The target is a glutathione transferase from a fungus of the order Agaricales, and the sequence used here may represent just one domain of the protein. The site is a mostly helical surface with a few adjoining loops, where a stretch of hydrophobic side chains is bordered by acidic and basic ones.

Target sequence: MVLKLFGMPMATCARRVATILVEKKVPFEFVLVDFSKAEHKSPAYLASQPFGQVPYIDDEGFILYESRAICRYIEDKYPNQGTPLVPTDSQGKALFEQAASIEYSNFDPFCSKAVAEMVFKPMGGQASNKAVFDELIETLSARLDVYESILGNQRYLAGNEVTLAD

The starting design is a minibinder of 63 residues: GPWILRVPRPDIGRTLEVPIDAGSLREALRKLTAASEETGGHPLVVYSAFQFLWDYIRNYKRQ

Co-folded model of the target and the binder:
Amino acid sequence: MVLKLFGMPMATCARRVATILVEKKVPFEFVLVDFSKAEHKSPAYLASQPFGQVPYIDDEGFILYESRAICRYIEDKYPNQGTPLVPTDSQGKALFEQAASIEYSNFDPFCSKAVAEMVFKPMGGQASNKAVFDELIETLSARLDVYESILGNQRYLAGNEVTLAD
Amino acid sequence: GPWILRVPRPDIGRTLEVPIDAGSLREALRKLTAASEETGGHPLVVYSAFQFLWDYIRNYKRQ
């Protein structure tokens, strides 16, 4: 049996959990939740995710939602597999939790609204509002300047990491 | 320097990788949003741009 991730491909939190599963090399099945048929509001779905949101996981009958909780569950279950996601020392964990909390409170709300404006509104037949999007991007850019200052002078080295096996 | 945007596609069972050359987080965001506009705001490209920045900060590794 493999872990099941219930979500939709464009949902930010569902993609966050999918990224974690891939980084930990945890096999999983992606189960599409059909928002066009309001599956996320059905009694069957609400029995597993009572807020009618994505994602949630089903790990051999263990149901868990909230992407941050899922992340901790996966790291705790697979501590020596794939990429370590959380530092093991007390102070490292505290700094990780600080960074995660800042991101959740100061970054994620603006990203989620910008994605909703440019992705989810058009999917529902509504035109994107460019002025709203541009304002969200400028707010996010200013927050990224602060985050870059907090992170110090360490430049982003992701481009030097080559995972070309795909 | 170059960045690699990782876009998990659970619907097709793979992770797409898109290189982005930027010297700051602000520049990376600007390039990602510009690329999304050039493709007509394709939902997966826009979604990937914002998810990249979110996941990159979370997965930041210290030297």

All structures and binding effects described here are computed, and none has been measured.

The binder meets the target with two helices. Helix 1 lays Leu25, Arg26, Leu29 and Thr33 along the target helix that runs through Ile137 and Glu148. Helix 2 presents Val46, Tyr47, Phe50 and Trp54 to a surface that includes target Phe107, Val115 and Val119. Each trial alters the running best and is compared with it, and substitutions always refer to the binder.

Trial 1 is Glu17Tyr, on strand 2, where the glutamate has no lasting contact with the target. The variant is a poorer predicted binder. It cannot be placed reliably on the target, so contacts do not explain the loss, although an effect on the binder's own fold is possible.

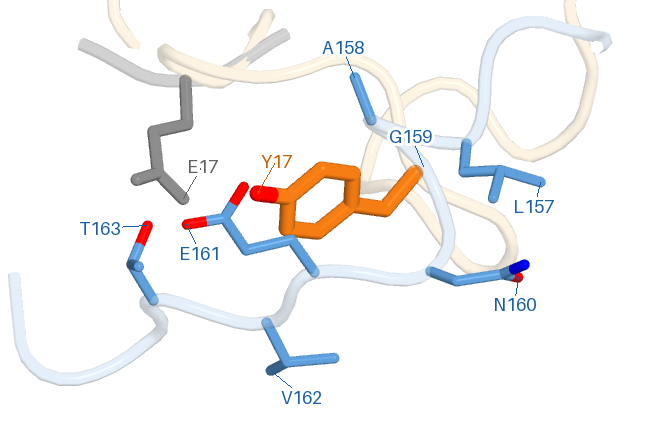
Glu17Tyr laid onto the earlier pose, with the old side chain in gray, the new one in orange and target residues Leu157 to Thr163 in blue. Each close-up shows one of several predicted models, with close polar atoms joined by dashes; only those that persist from model to model count as bonds in the text.

Trial 2, Gln51Phe, replaces a helix 2 glutamine that lies against target Arg15 and hydrogen bonds to it. Predicted binding is essentially unchanged. The binder shifts, and the ring rests on Arg15 without the hydrogen bond. Packing against the arginine may roughly repay the lost polar interaction. Gln51 stays.

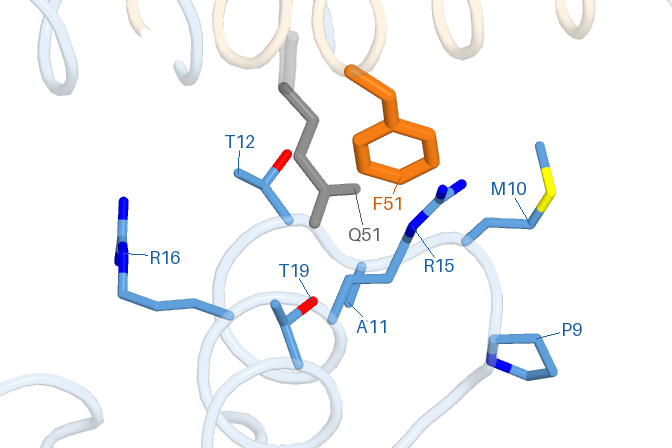
Gln51Phe beside target Arg15, Arg16 and the segment from Pro9 to Thr12.

In trial 3, Ile4Asn changes a strand 1 residue that makes no consistent contact with the target. The model finds this variant about as likely to bind. Asn4 also stays clear of the interface, though the pose adjusts and binder Val46 reaches target Val115. The substitution is not kept.

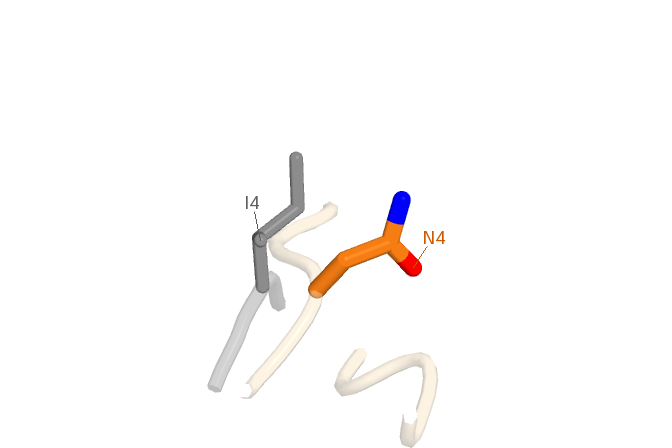
Ile4Asn with the old binder laid onto the new pose and no target residue near enough to draw.

Trial 4 makes Phe50Asn in the middle of helix 2, where the ring sits among target Cys111, Ala114, Val115, Phe133, Ile137 and Leu140. This is expected to hurt. No dependable pose emerges, but a small amide would presumably leave this hydrophobic pocket underfilled and pay a price for leaving water.

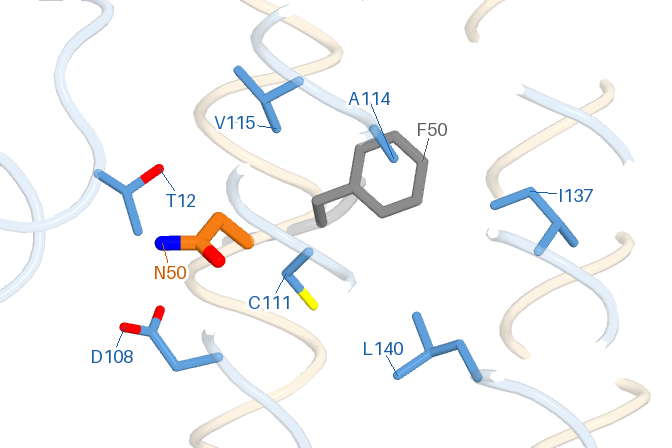
Phe50Asn laid onto the earlier pose, among target Cys111, Ala114, Val115, Ile137 and Leu140.

Trial 5 is Leu25Thr. This helix 1 leucine touches target Leu144 and Glu148, and also forms a backbone hydrogen bond to Glu148. Predicted binding is reduced, and the binder's placement becomes uncertain. Threonine is shorter, more polar and less at home in a helix, and any of these could contribute.

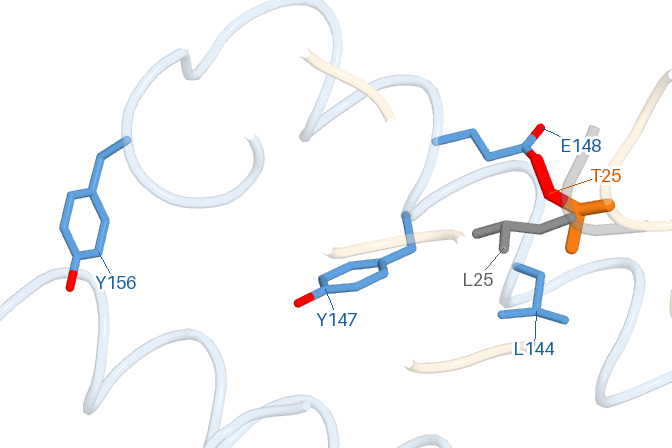
Leu25Thr with target Leu144, Tyr147, Glu148 and Tyr156.

Trial 6, Tyr60Ala, removes a ring from the loop after helix 2, where it leans on target Leu151 and Gln154. The change is expected neither to help nor to hurt. In a shifted pose the alanine touches target Arg155, which suggests that the ring's contacts in the starting arrangement are easily replaced. Tyr60 remains.

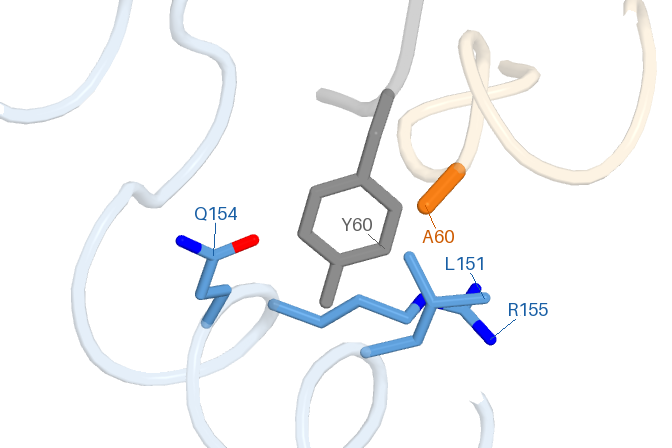
Tyr60Ala near target Leu151, Gln154 and Arg155.

Trial 7 combines Pro10Val + Arg26Thr. Pro10 is in a loop with no regular target partner, while Arg26 on helix 1 forms salt bridges with target Glu138 and Asp145 and lies over Ser141. The pair is predicted to destabilize the complex, and yields no trustworthy pose. Losing the salt bridges is a plausible cause, but the effect of replacing the proline cannot be separated from it.

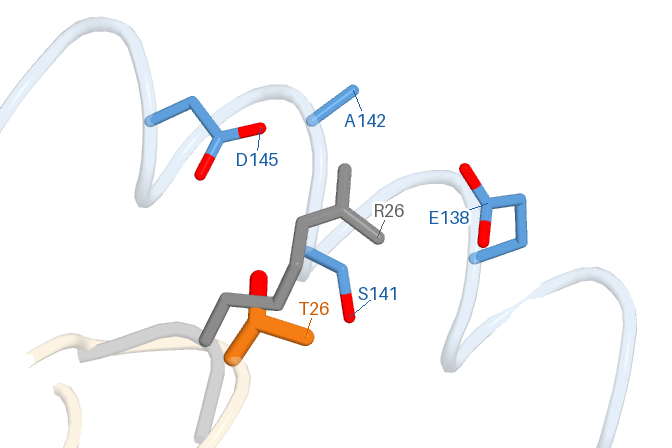
Arg26Thr laid onto the earlier pose, facing target Glu138, Ser141, Ala142 and Asp145.

Trial 8 is Trp54Arg, at a helix 2 position where the indole rests against target Glu103 and Phe107. The variant is a far better predicted binder and becomes the running best. Arg54 forms a salt bridge with target Asp108 and a hydrogen bond with Ser112. As the binder resettles, its Arg58 pairs with target Glu103, while Leu25 and Tyr47 give up some packing. The likely reason for the gain is that this acidic patch is better served by a long, positive hydrogen bond donor than by a bulky ring.

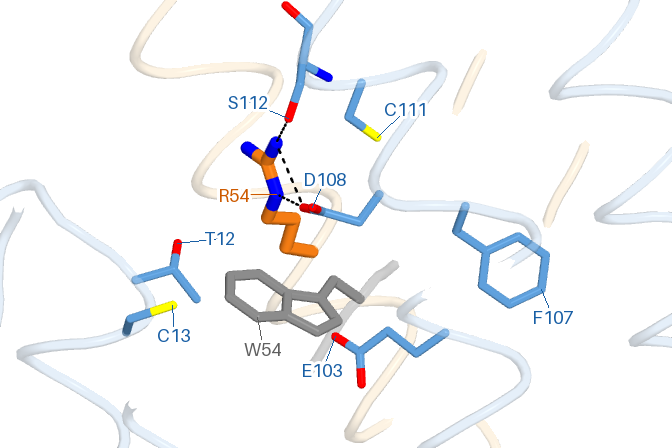
Trp54Arg with target Glu103, Phe107, Asp108, Cys111 and Ser112.

In trial 9, Leu29Lys alters a helix 1 residue nestled among target Ile137, Leu140, Ser141 and Leu144. Predicted binding is sharply reduced. The model cannot settle on a pose, probably because the lysine would bring a charge into a largely nonpolar part of the interface.

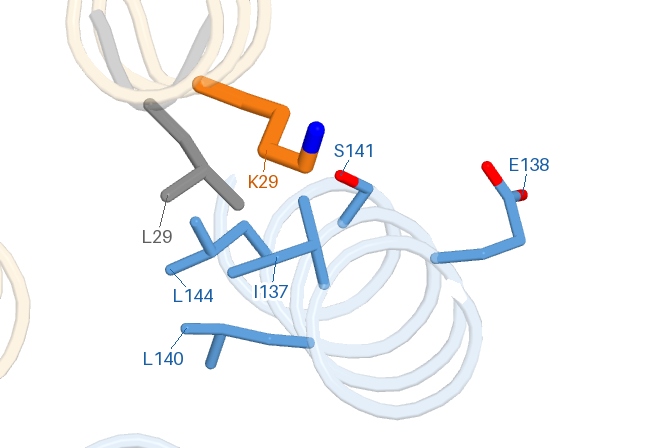
Leu29Lys laid onto the earlier pose, against target Ile137, Leu140, Ser141 and Leu144.

Trial 10, Ile57Leu, exchanges isomers on helix 2, where the isoleucine now contacts target Phe107, Leu144 and Tyr147. By the model, the variant is much less likely to bind. Leucine keeps Phe107 and Leu144 but loses Tyr147, and the binder moves. The branching of the side chain may matter to the fit, though the contact changes look modest for so large an effect.

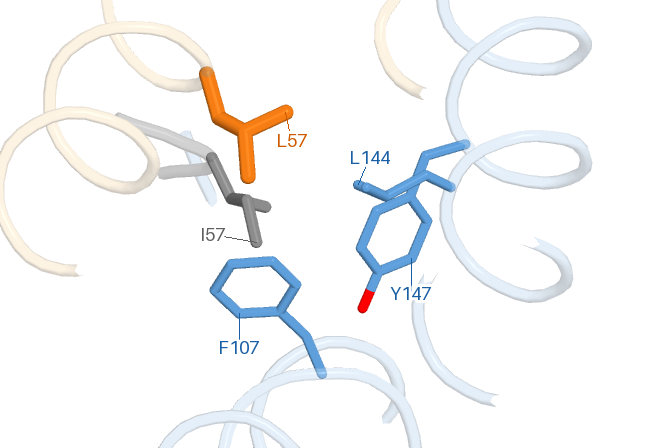
Ile57Leu with target Phe107, Leu144 and Tyr147.

Trial 11 makes Arg26Lys, at the arginine that bridges target Glu138 and Asp145 across Ser141. This is expected to hurt a great deal, and there is no reliable pose to inspect. Since the charge is preserved, the position seems to need the reach of arginine or the spread of hydrogen bonds from its guanidinium group. That would also fit the result with threonine in trial 7.

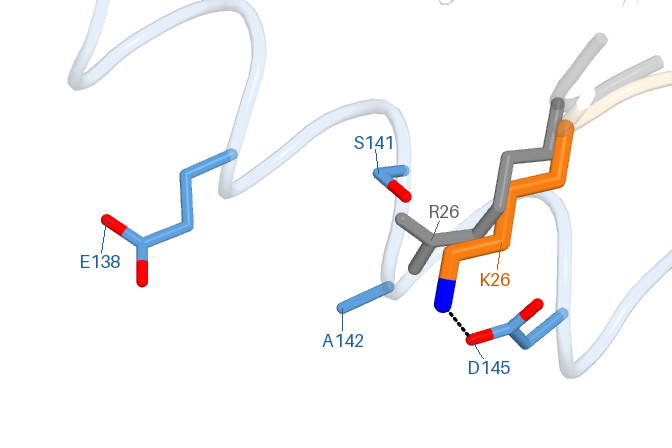
Arg26Lys opposite target Glu138, Ser141, Ala142 and Asp145.

Trial 12 pairs Ser36Ile + Tyr47Ile. Ser36 on helix 1 has no persistent target contact, and Tyr47 on helix 2 at this stage touches target Val115 and Phe120. Predicted binding is improved, and both substitutions are carried forward. Ile36 reaches target Phe133, Ile47 lies against target Met10 and Val119, and binder Val46 picks up target Val115. The hydrophobic interface appears to be extended, but neither isoleucine can be credited alone.

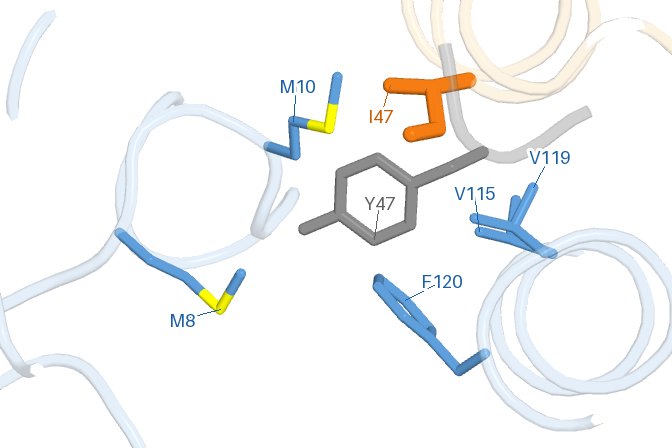
Tyr47Ile among target Met8, Met10, Val115, Val119 and Phe120.

Trial 13, Arg58Glu, reverses a charge on helix 2 that pairs with target Glu103 but also sits near target Arg16. Predicted binding stays about level. The glutamate is now close to the like charge of Glu103. With both signs present in this part of the target, perhaps neither has a clear advantage, and Arg58 is retained.

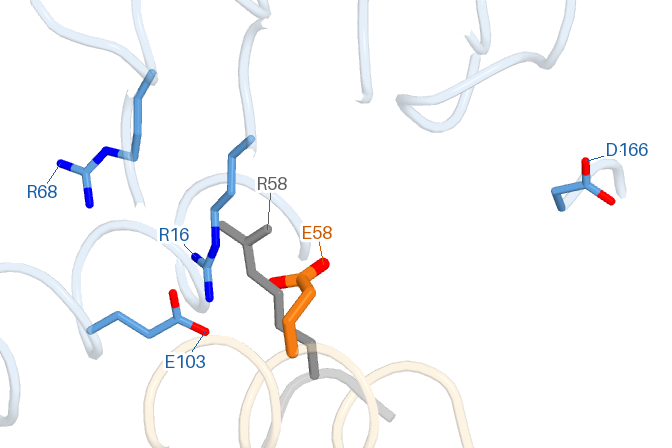
Arg58Glu with target Arg16, Arg68, Glu103 and Asp166.

Trial 14 is Lys61Arg, in the binder's C-terminal loop, where the lysine has no settled partner. The variant is a comparable predicted binder. Arg61 touches target Ala99 and Leu151, and binder Tyr60 gains a backbone hydrogen bond to target Arg155. These peripheral contacts seem to add little, and the running best keeps its lysine.

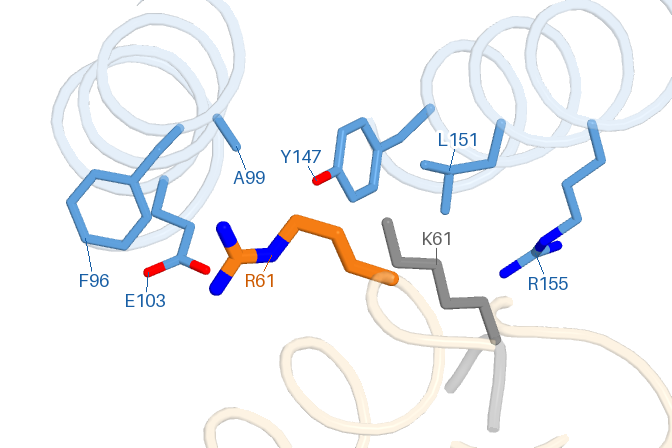
Lys61Arg with the old binder laid onto the new pose, near target Ala99, Leu151 and Arg155.

In trial 15, Asp55Arg reverses the charge of a helix 2 residue that does not regularly touch the target. It is predicted to stabilize the complex and joins the running best. The arginine's own surroundings do not explain this, since it merely comes near the like charge of target Arg15. Elsewhere, binder Gln51 gains a hydrogen bond to target Thr12, Leu25 meets target Tyr147 and Leu53 meets target Phe107, while Arg58 leaves target Arg16 and Glu103. The benefit may therefore be indirect, through the way the helices seat.

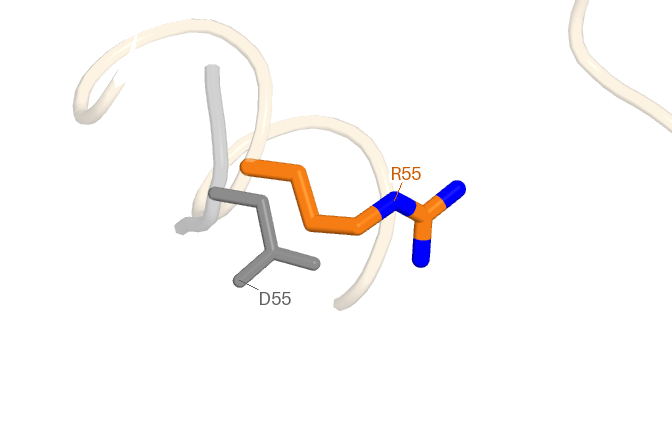
Asp55Arg, with no target residue close enough to be drawn.

Trial 16, Glu37Asp, shortens a helix 1 side chain that lies near another acid, target Asp134. There is no appreciable change in predicted binding. Asp37 makes a salt bridge with target Lys130, but an ion pair at the rim probably gains little in competition with water. Glu37 stays.

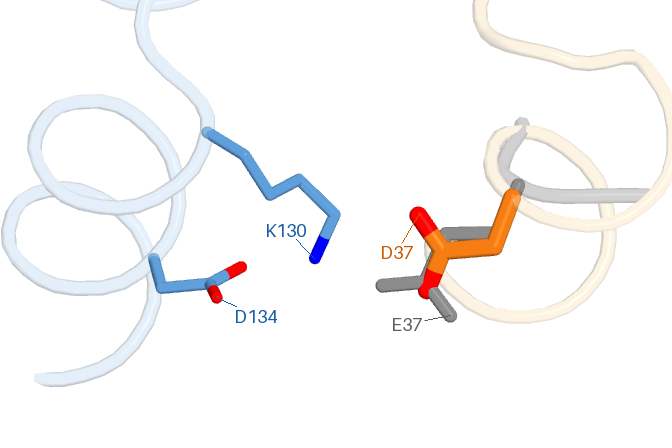
Glu37Asp with target Lys130 and Asp134.

Trial 17 is Phe50Arg, where the ring is surrounded by target Cys111, Ala114, Val115, Phe133 and Ile137. The result is a poorer predicted binder. In an altered pose, the arginine pairs with target Asp108, approaches target Arg16 and abandons Ala114, Phe133 and Ile137. Binder Gln51 also loses its hydrogen bonds to target Met10 and Thr12. As with asparagine, a polar group seems unable to stand in for the ring in this pocket.

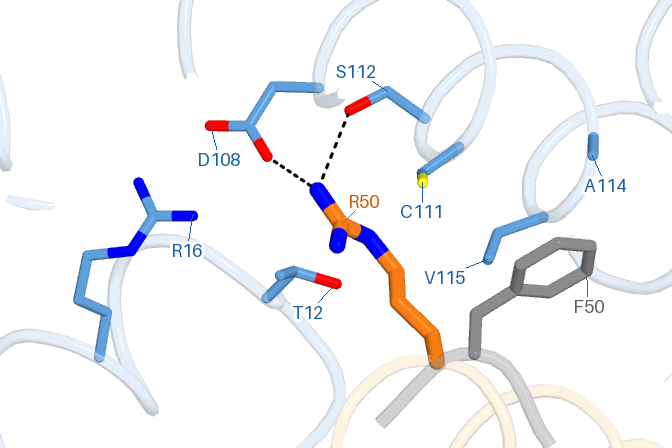
Phe50Arg with target Thr12, Arg16, Asp108, Cys111, Ala114 and Val115.

Trial 18, Tyr60Phe, removes the hydroxyl from a tyrosine that now lies against target Glu148 and hydrogen bonds to it. The substitution is expected to hurt. The ring still touches Glu148, but the hydrogen bond is gone, as is the one from binder Gln51 to target Arg15. Alanine was tolerated in trial 6, when the tyrosine had other neighbors, so the hydroxyl probably matters only once the pose offers it a partner.

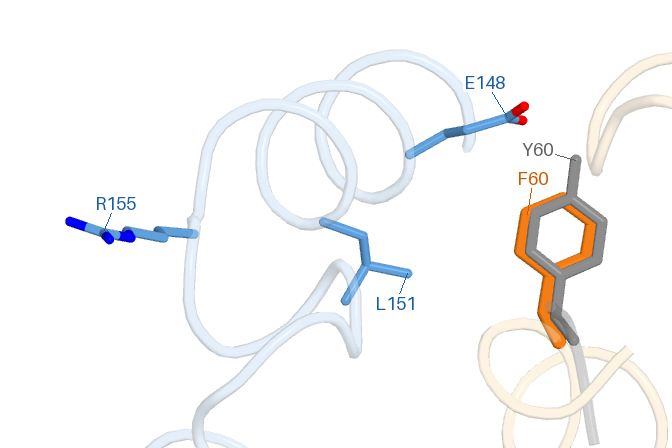
Tyr60Phe beside target Glu148, Leu151 and Arg155.

Trial 19 makes Arg54Asn. The arginine now bridges target Glu103 and Asp108 and rests on Thr12 and Phe107, with target Arg16 and Arg68 nearby. The model rates the variant less likely to bind. Asn54 only grazes Thr12 and Glu103, and binder Leu25, Ile36 and Leu53 each lose some packing. Like tryptophan, asparagine offers no charge to the acids, which supports the idea that the salt bridges make arginine suitable here.

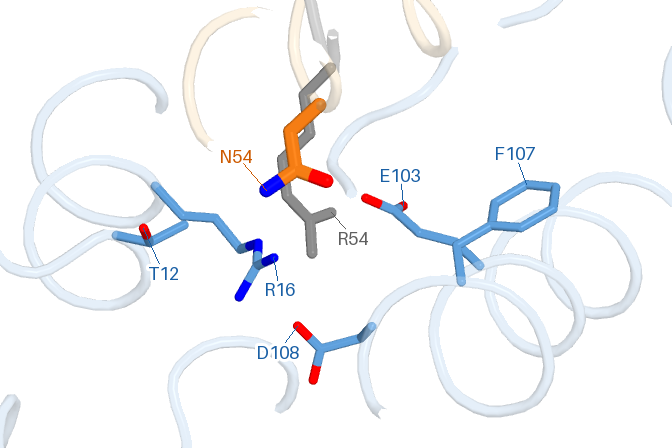
Arg54Asn with target Thr12, Arg16, Glu103, Phe107 and Asp108.

The best design overall carries Ser36Ile + Tyr47Ile + Trp54Arg + Asp55Arg. It is a far better predicted binder than the start, and its interface is modelled with confidence.

Final sequence: GPWILRVPRPDIGRTLEVPIDAGSLREALRKLTAAIEETGGHPLVVISAFQFLRRYIRNYKRQ

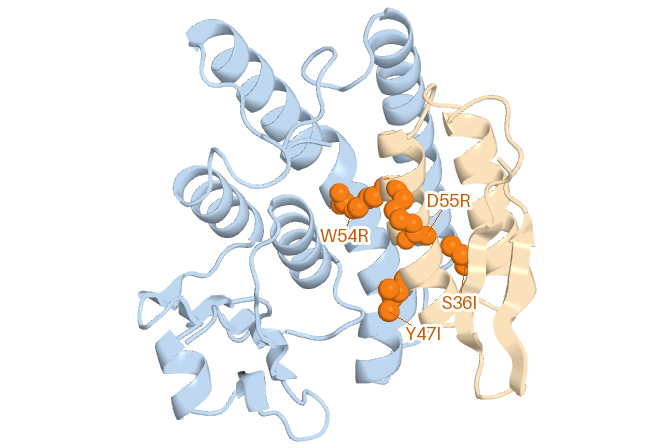
The whole final complex, with the target in pale blue, the binder in pale orange and the side chains that differ from the start as orange spheres.

Against this target, the predictions favor a closely fitted hydrophobic center spread over both binder helices. Phe50 fills the pocket around target Cys111, Val115 and Ile137, Leu25 and Leu29 follow the target helix through Leu144, and Ile57 fits against target Phe107 and Tyr147. Isoleucines at 36 and 47, favored as a pair, extend this surface toward target Phe133, Met10 and Val119.

Around that center, the predictions favor arginine facing the target's acids, with Arg26 at target Asp145 and Arg54 between target Glu103 and Asp108. They also prefer a tyrosine at 60 that can hydrogen bond to target Glu148 and, for less clear reasons, arginine over aspartate at 55. Binder positions 4, 37, 51, 58 and 61 tolerate the substitutions tried, with no predicted gain. The changes to avoid are polar or charged side chains at 25, 29 and 50, neutral ones at 54, and tyrosine at 17. Even conservative exchanges call for care, since lysine at 26 and leucine at 57 both greatly reduce predicted binding.